Client: The target is a sterol-binding protein from Planomicrobium: MKRMTARTLDVTMQKIEKEINDNPEPISGMDTVYKFEIDGEVFQMRLKDQKAELLSESDKQVDCTLKMSYDNFQKFLNGKLNGMTAFMTGKLKIDGDMTKALKLESVVKKYDLNI

The starting design is an antibody Fv: VH: EVQLVESGGGLVQPGGSLRLSCAASGFTLSSYEMNWVRQAPGKGLEWVGEIRERVGKVTTHYAESVKGRFTISRDDSKNSLYLQMNSLKTEDTAVYYCARGYPFKLGRKTPNYDEAPWGQGTTVTVSS VL: DIVMTQTPLSLSVTPGQPASISCKSSQSLDVLDLVSFLNWVLQKPGQSPQRLIYEASKRSSGVPDRFSGSGSGTDFTLKISRVEAEDVGVYYCMQELSPSTFGQGTKLEIK

How does it sit?

Consultant: All structures and outcomes here are computed, not measured in an assay. Numbering is sequential along each chain.

Light-chain Val31, Leu32 and Phe37 gather around Val11 on a target helix. Heavy-chain Glu33 forms a salt bridge with target Arg7, and heavy-chain Arg54 with target Asp10 and Glu41. Heavy-chain Val55 rests on the target strand from Val42 to Gln44 and a neighbouring loop.

Client: For the first round, characterise the effect of heavy-chain R52K/V55I.

Consultant: Neutral: predicted binding is unaltered, so the start remains the working design. Lys52 keeps a positive charge at the interface's edge, and Ile55 covers much the same surface as valine, apart from target Phe43.

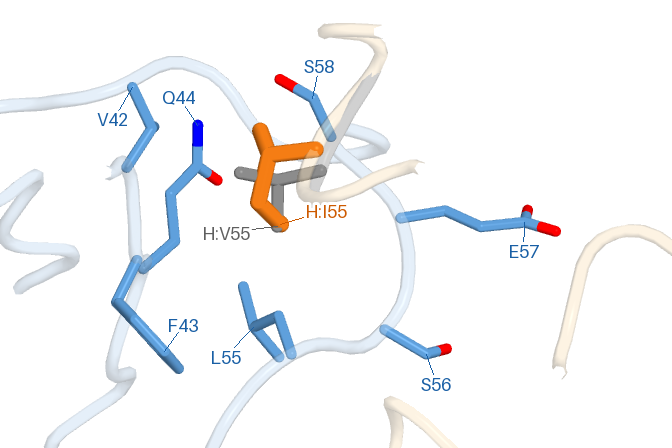
Heavy-chain V55I beside target Val42 to Gln44, with the old side chain gray, the new one orange and the target blue. The close-ups each come from a single predicted structure, whose polar contacts are dashed; the description keeps to bonds found in a majority of the models.

Client: Does binding go down with heavy-chain V55E and light-chain S98W?

Consultant: No, it is predicted to stay level, and neither is kept. In a shifted pose, Glu55 pairs with target Lys35 and hydrogen-bonds to target Gln44, perhaps offsetting its reduced packing. Trp98 finds no lasting contact.

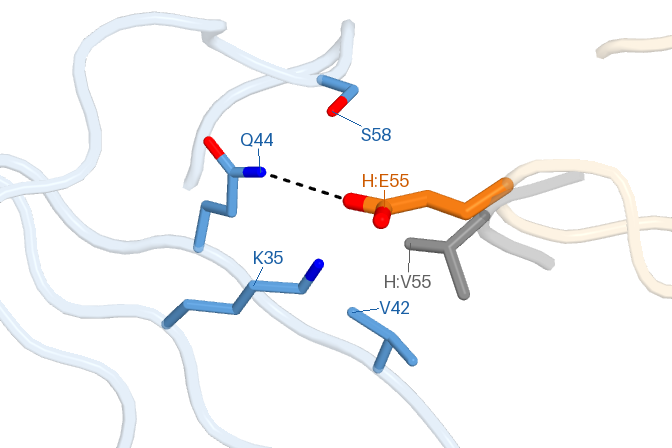
Heavy-chain V55E near target Lys35, Val42 and Gln44, with the old binder overlaid on the new pose.

Client: True or false: light-chain F37Q/P99W would boost affinity.

Consultant: False; predicted affinity falls, and the pair is dropped. Gln37 still meets target Arg7 but loses target Val11, a natural partner for a hydrophobic ring. Trp99 adds packing and a backbone hydrogen bond at target Arg3, apparently without compensating.

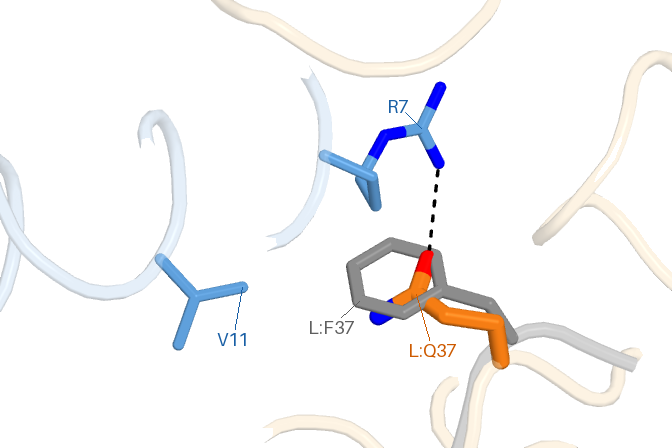
Light-chain F37Q beside target Arg7 and Val11.

Client: Does light-chain L34Q/E96Q give the target a stronger partner than the working design?

Consultant: No, a predicted equivalent, so nothing changes. Gln34 settles against target Lys15, which leucine only grazes. Gln96 retains the hydrogen bond to target Arg7, which uses the binder's backbone.

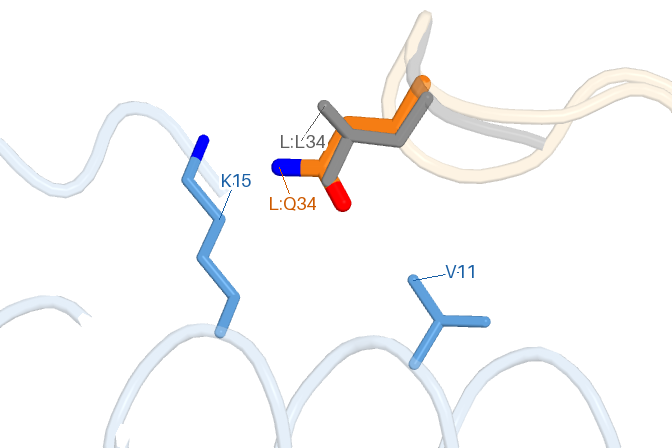
Light-chain L34Q beside target Val11 and Lys15.

Client: What is the effect of light-chain Q27Y/L32N?

Consultant: Neutral: modelled binding holds steady, and neither is adopted. Tyr27 lies against target Met1 and Arg3, bonding to their backbone. Asn32 keeps target Val11 and hydrogen-bonds to target Thr12, but gives up target Ile115. Gains and losses may cancel.

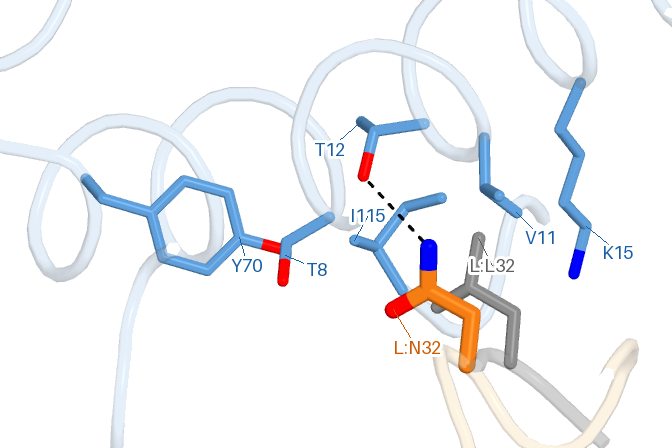
Light-chain L32N among target Val11, Thr12 and Ile115.

Client: Does binding drop after heavy-chain Y102N/F104G?

Consultant: No, it is computed to stay level, and the working design stands. Asn102 largely withdraws from target Arg7, and Gly104 loses target Leu55 and Ser56. Heavy-chain Leu106 picks up target Phe43, which may make up for the missing rings.

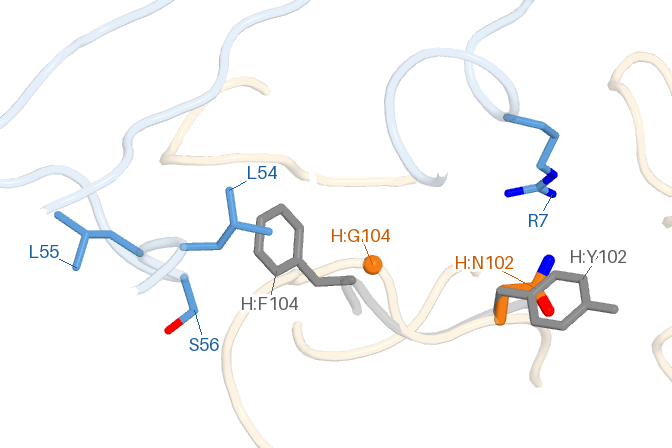
Heavy-chain Y102N/F104G with target Arg7, Leu55 and Ser56.

Client: True or false: heavy-chain V55T with light-chain V31D would raise affinity.

Consultant: False; predicted affinity falls sharply, and both are discarded. No reliable pose emerges. Val31 normally lies against target Thr8 and Val11, so burying a charge there is a plausible cost, though threonine's share cannot be separated.

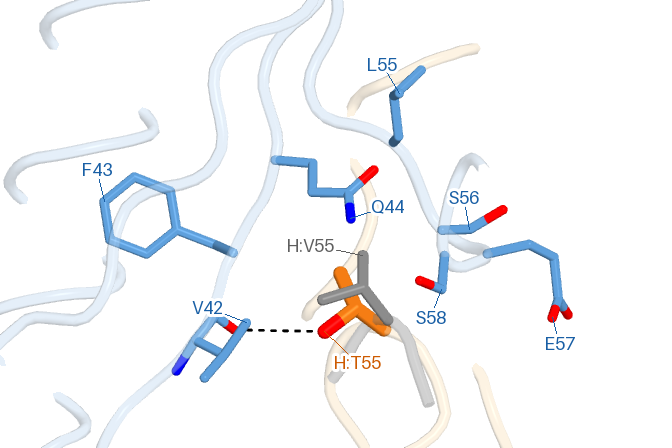
The site of heavy-chain V55T, with target Val42, Phe43 and Gln44.

Client: Would light-chain L32M/F37Q make a stronger partner?

Consultant: No, a far weaker one is predicted, and it is set aside. Its placement is uncertain. Both original side chains touch target Val11, so changing them together may undo that hydrophobic cluster.

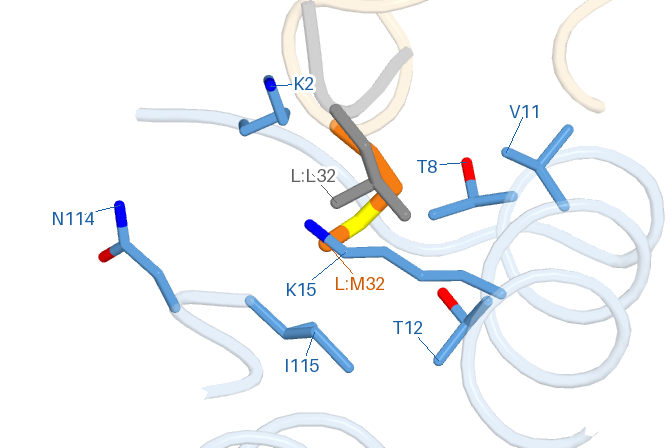
The site of light-chain L32M, with target Val11, Thr12 and Ile115.

Client: Characterise heavy-chain V55A with light-chain E96S.

Consultant: Neutral: expected binding is about the same, so neither carries forward. Ala55 holds the target strand but no longer reaches target Glu57 and Ser58. Ser96 preserves the backbone bond to target Arg7.

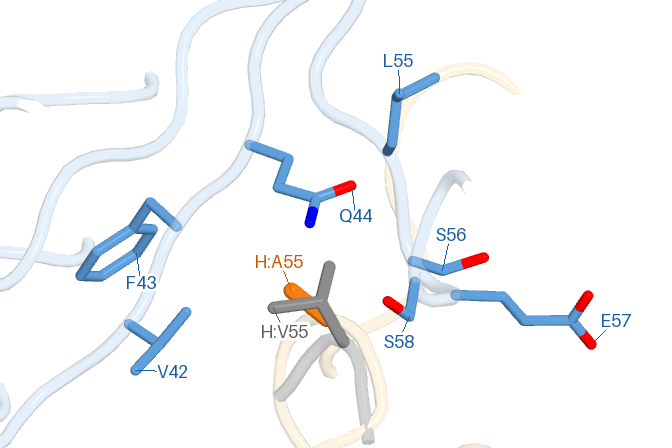
Heavy-chain V55A with target Val42 to Gln44, Glu57 and Ser58.

Client: Does binding go down with heavy-chain E33D/G56N?

Consultant: No, predicted binding goes up instead, making this the working design. The shorter Asp33 keeps the salt bridge to target Arg7, and Asn56 bonds to the backbone of target Ser58, where glycine has no stable contact. Heavy-chain Arg54 loses its bridge to target Glu41. Either substitution could supply the gain.

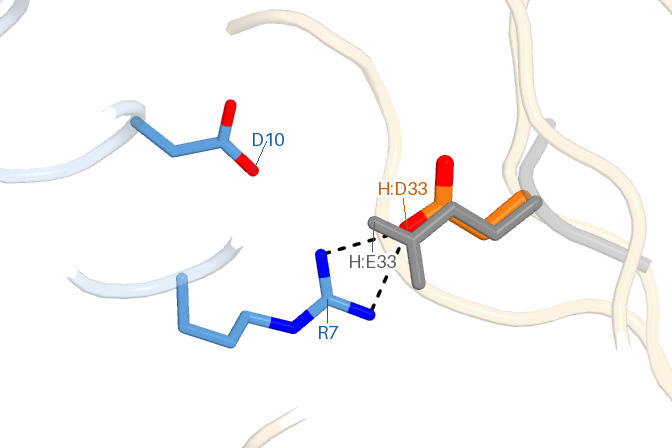
Heavy-chain E33D beside target Arg7 and Asp10.

Client: True or false: heavy-chain R52M with light-chain F37S would boost affinity.

Consultant: False; computed affinity drops steeply, so both are rejected. There is no dependable pose to inspect. In the working design, Arg52 now bridges target Asp10 and Glu41, which uncharged methionine cannot do. Serine probably also leaves target Arg7 and Val11 less covered.

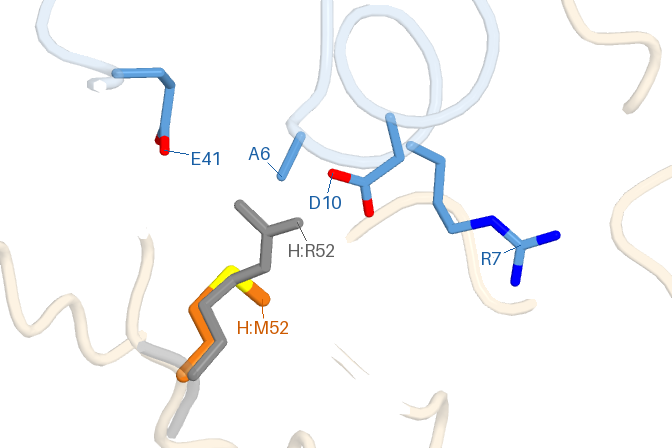
The site of heavy-chain R52M, with target Ala6, Arg7, Asp10 and Glu41.

Client: Does heavy-chain V55L with light-chain E96S give a stronger partner?

Consultant: Yes, a stronger one is predicted, and both carry forward. Leu55 spans the target strand and loop, adding target Ser56 and Glu57. The pose shifts, bringing heavy-chain Glu50 into a salt bridge with target Arg7 and heavy-chain Phe104 onto target Val11. Ser96 keeps its backbone bond and also appears in an earlier neutral round, so leucine seems the likelier cause, though it is not isolated.

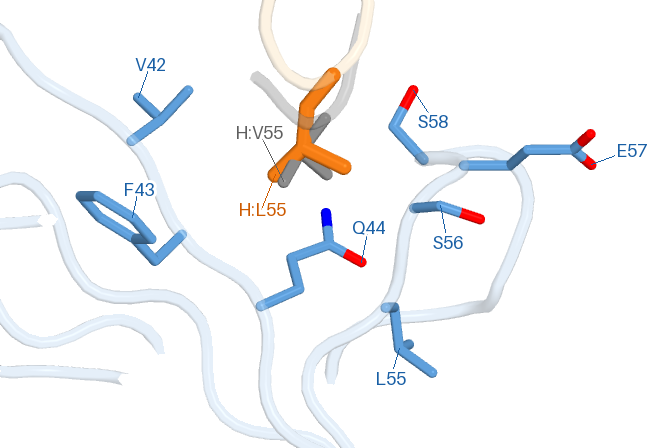
Heavy-chain V55L with target Val42 to Gln44 and Ser56 to Ser58.

Client: What is the effect of heavy-chain F104E with light-chain L97N?

Consultant: Unfavourable: predicted binding suffers, and neither stays. Glu104 loses the ring's contacts with target Val11 and Gln14, while Asn97 remains peripheral, like leucine. Phe104 may matter more in this pose than when glycine replaces it in the earlier round.

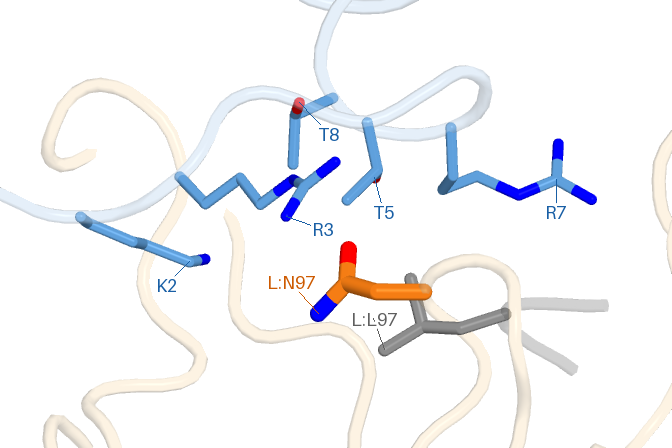
Light-chain L97N near target Arg3, Thr5 and Arg7.

Client: Does binding fall with heavy-chain D33E/D114A?

Consultant: Yes, it is predicted to fall, so the working design stands. Glu33 still pairs with target Arg7, but heavy-chain Glu50 loses that partner and heavy-chain Phe104 leaves target Val11. The longer acid may disturb the fit, or Ala114, which makes no stable target contact, may act indirectly.

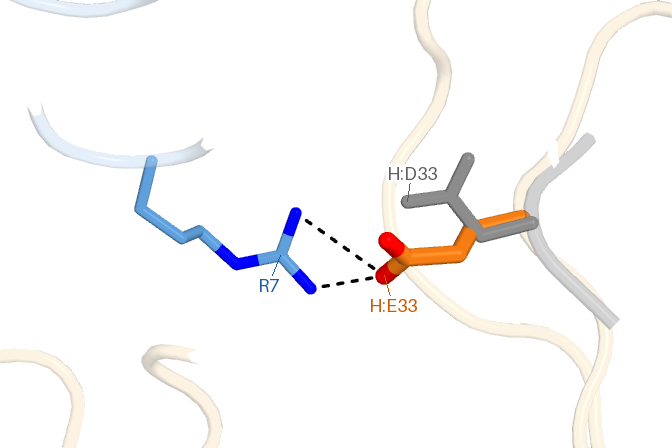
Heavy-chain D33E beside target Arg7.

Client: True or false: heavy-chain A116S with light-chain P99K would raise affinity.

Consultant: True, modelled affinity rises, and both join the working design. Neither new residue holds onto the target, and heavy-chain Asn56 loses its bond to target Ser58, so the contacts do not explain the gain.

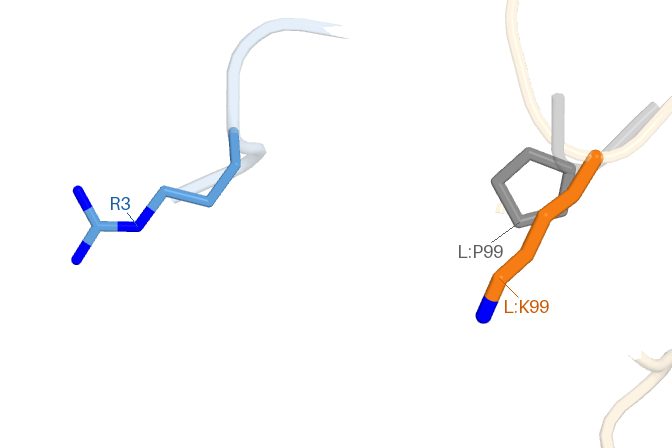
Light-chain P99K with target Arg3.

Client: Would heavy-chain N56R/L106E make a stronger partner?

Consultant: No, a much weaker one is predicted, and it is dropped. Arg56 gains a salt bridge to target Glu57, but Glu106 abandons leucine's contacts with target Gln14 and Lys18. The pose moves, and heavy-chain Phe104 comes off target Val11. Lost helix packing probably outweighs the new charge pair.

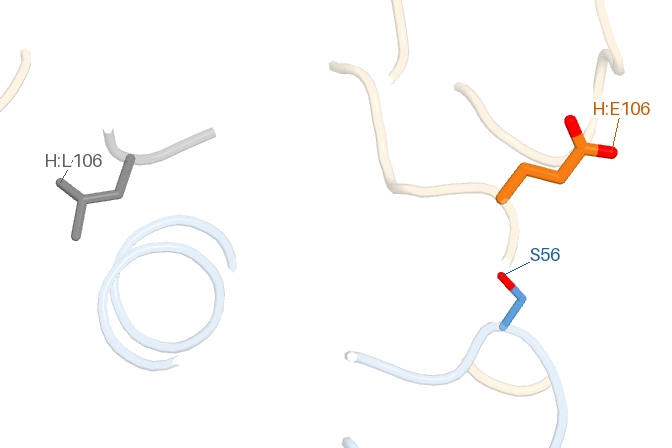
Heavy-chain L106E with target Ser56, the old binder overlaid on the new pose.

Client: Characterise heavy-chain R54W with light-chain F37Q.

Consultant: Strongly unfavourable: predicted binding suffers badly, and neither is kept. The variant cannot be placed reliably. Tryptophan cannot reproduce Arg54's salt bridge to target Asp10, and glutamine again removes the ring beside target Val11. Either could be responsible.

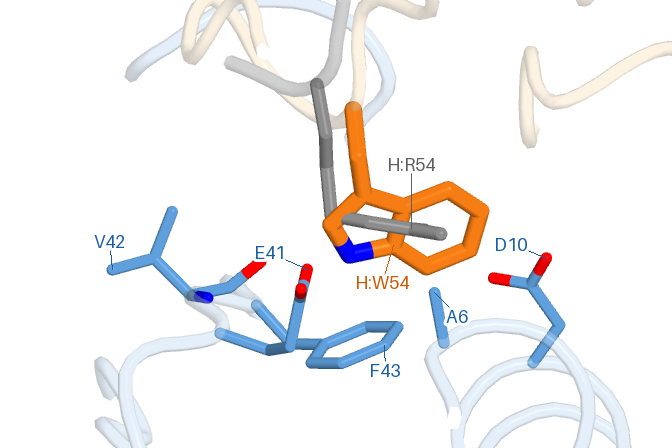
Heavy-chain R54W near target Asp10, Glu41 and Phe43, with the variant overlaid on the earlier design's pose.

Client: Which design comes out best overall?

Consultant: The one carrying heavy-chain E33D/V55L/G56N/A116S and light-chain E96S/P99K. It is predicted to bind far better than the start, with a confidently modelled interface. Its sequence is: VH: EVQLVESGGGLVQPGGSLRLSCAASGFTLSSYDMNWVRQAPGKGLEWVGEIRERLNKVTTHYAESVKGRFTISRDDSKNSLYLQMNSLKTEDTAVYYCARGYPFKLGRKTPNYDESPWGQGTTVTVSS VL: DIVMTQTPLSLSVTPGQPASISCKSSQSLDVLDLVSFLNWVLQKPGQSPQRLIYEASKRSSGVPDRFSGSGSGTDFTLKISRVEAEDVGVYYCMQSLSKSTFGQGTKLEIK

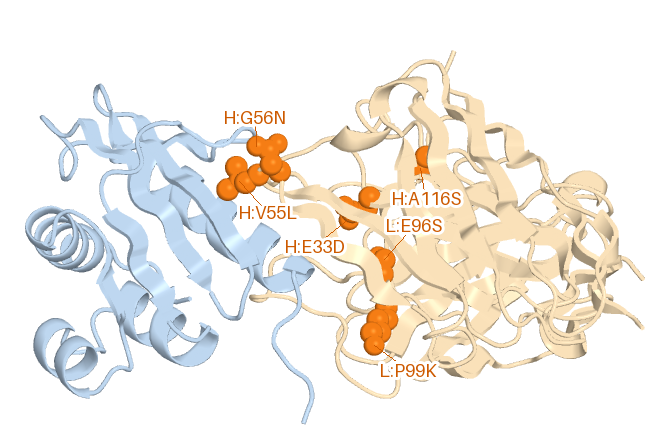
The final complex, with the target pale blue, the binder pale orange and side chains that differ from the start as orange spheres.

Client: What does this target want from a binder?

Consultant: The predictions favour hydrophobic cover for the target helix: light-chain Val31, Leu32, Leu34, Val35 and Phe37 and heavy-chain Phe104 around target Val11, with heavy-chain Leu106 against target Gln14 and Lys18. They also favour heavy-chain Leu55 across the strand and loop, a positive heavy-chain Arg54 facing target Asp10, and possibly the shorter acid at heavy-chain 33. Light-chain 96 bonds through its backbone and accepts several polar side chains.

They argue against replacing light-chain Phe37, since every variant without it fares worse. They also discourage acids at light-chain 31 or heavy-chain 104 and 106, and removing the positive charge at heavy-chain 52 or 54. Because the substitutions come in pairs, each single-position preference remains an inference.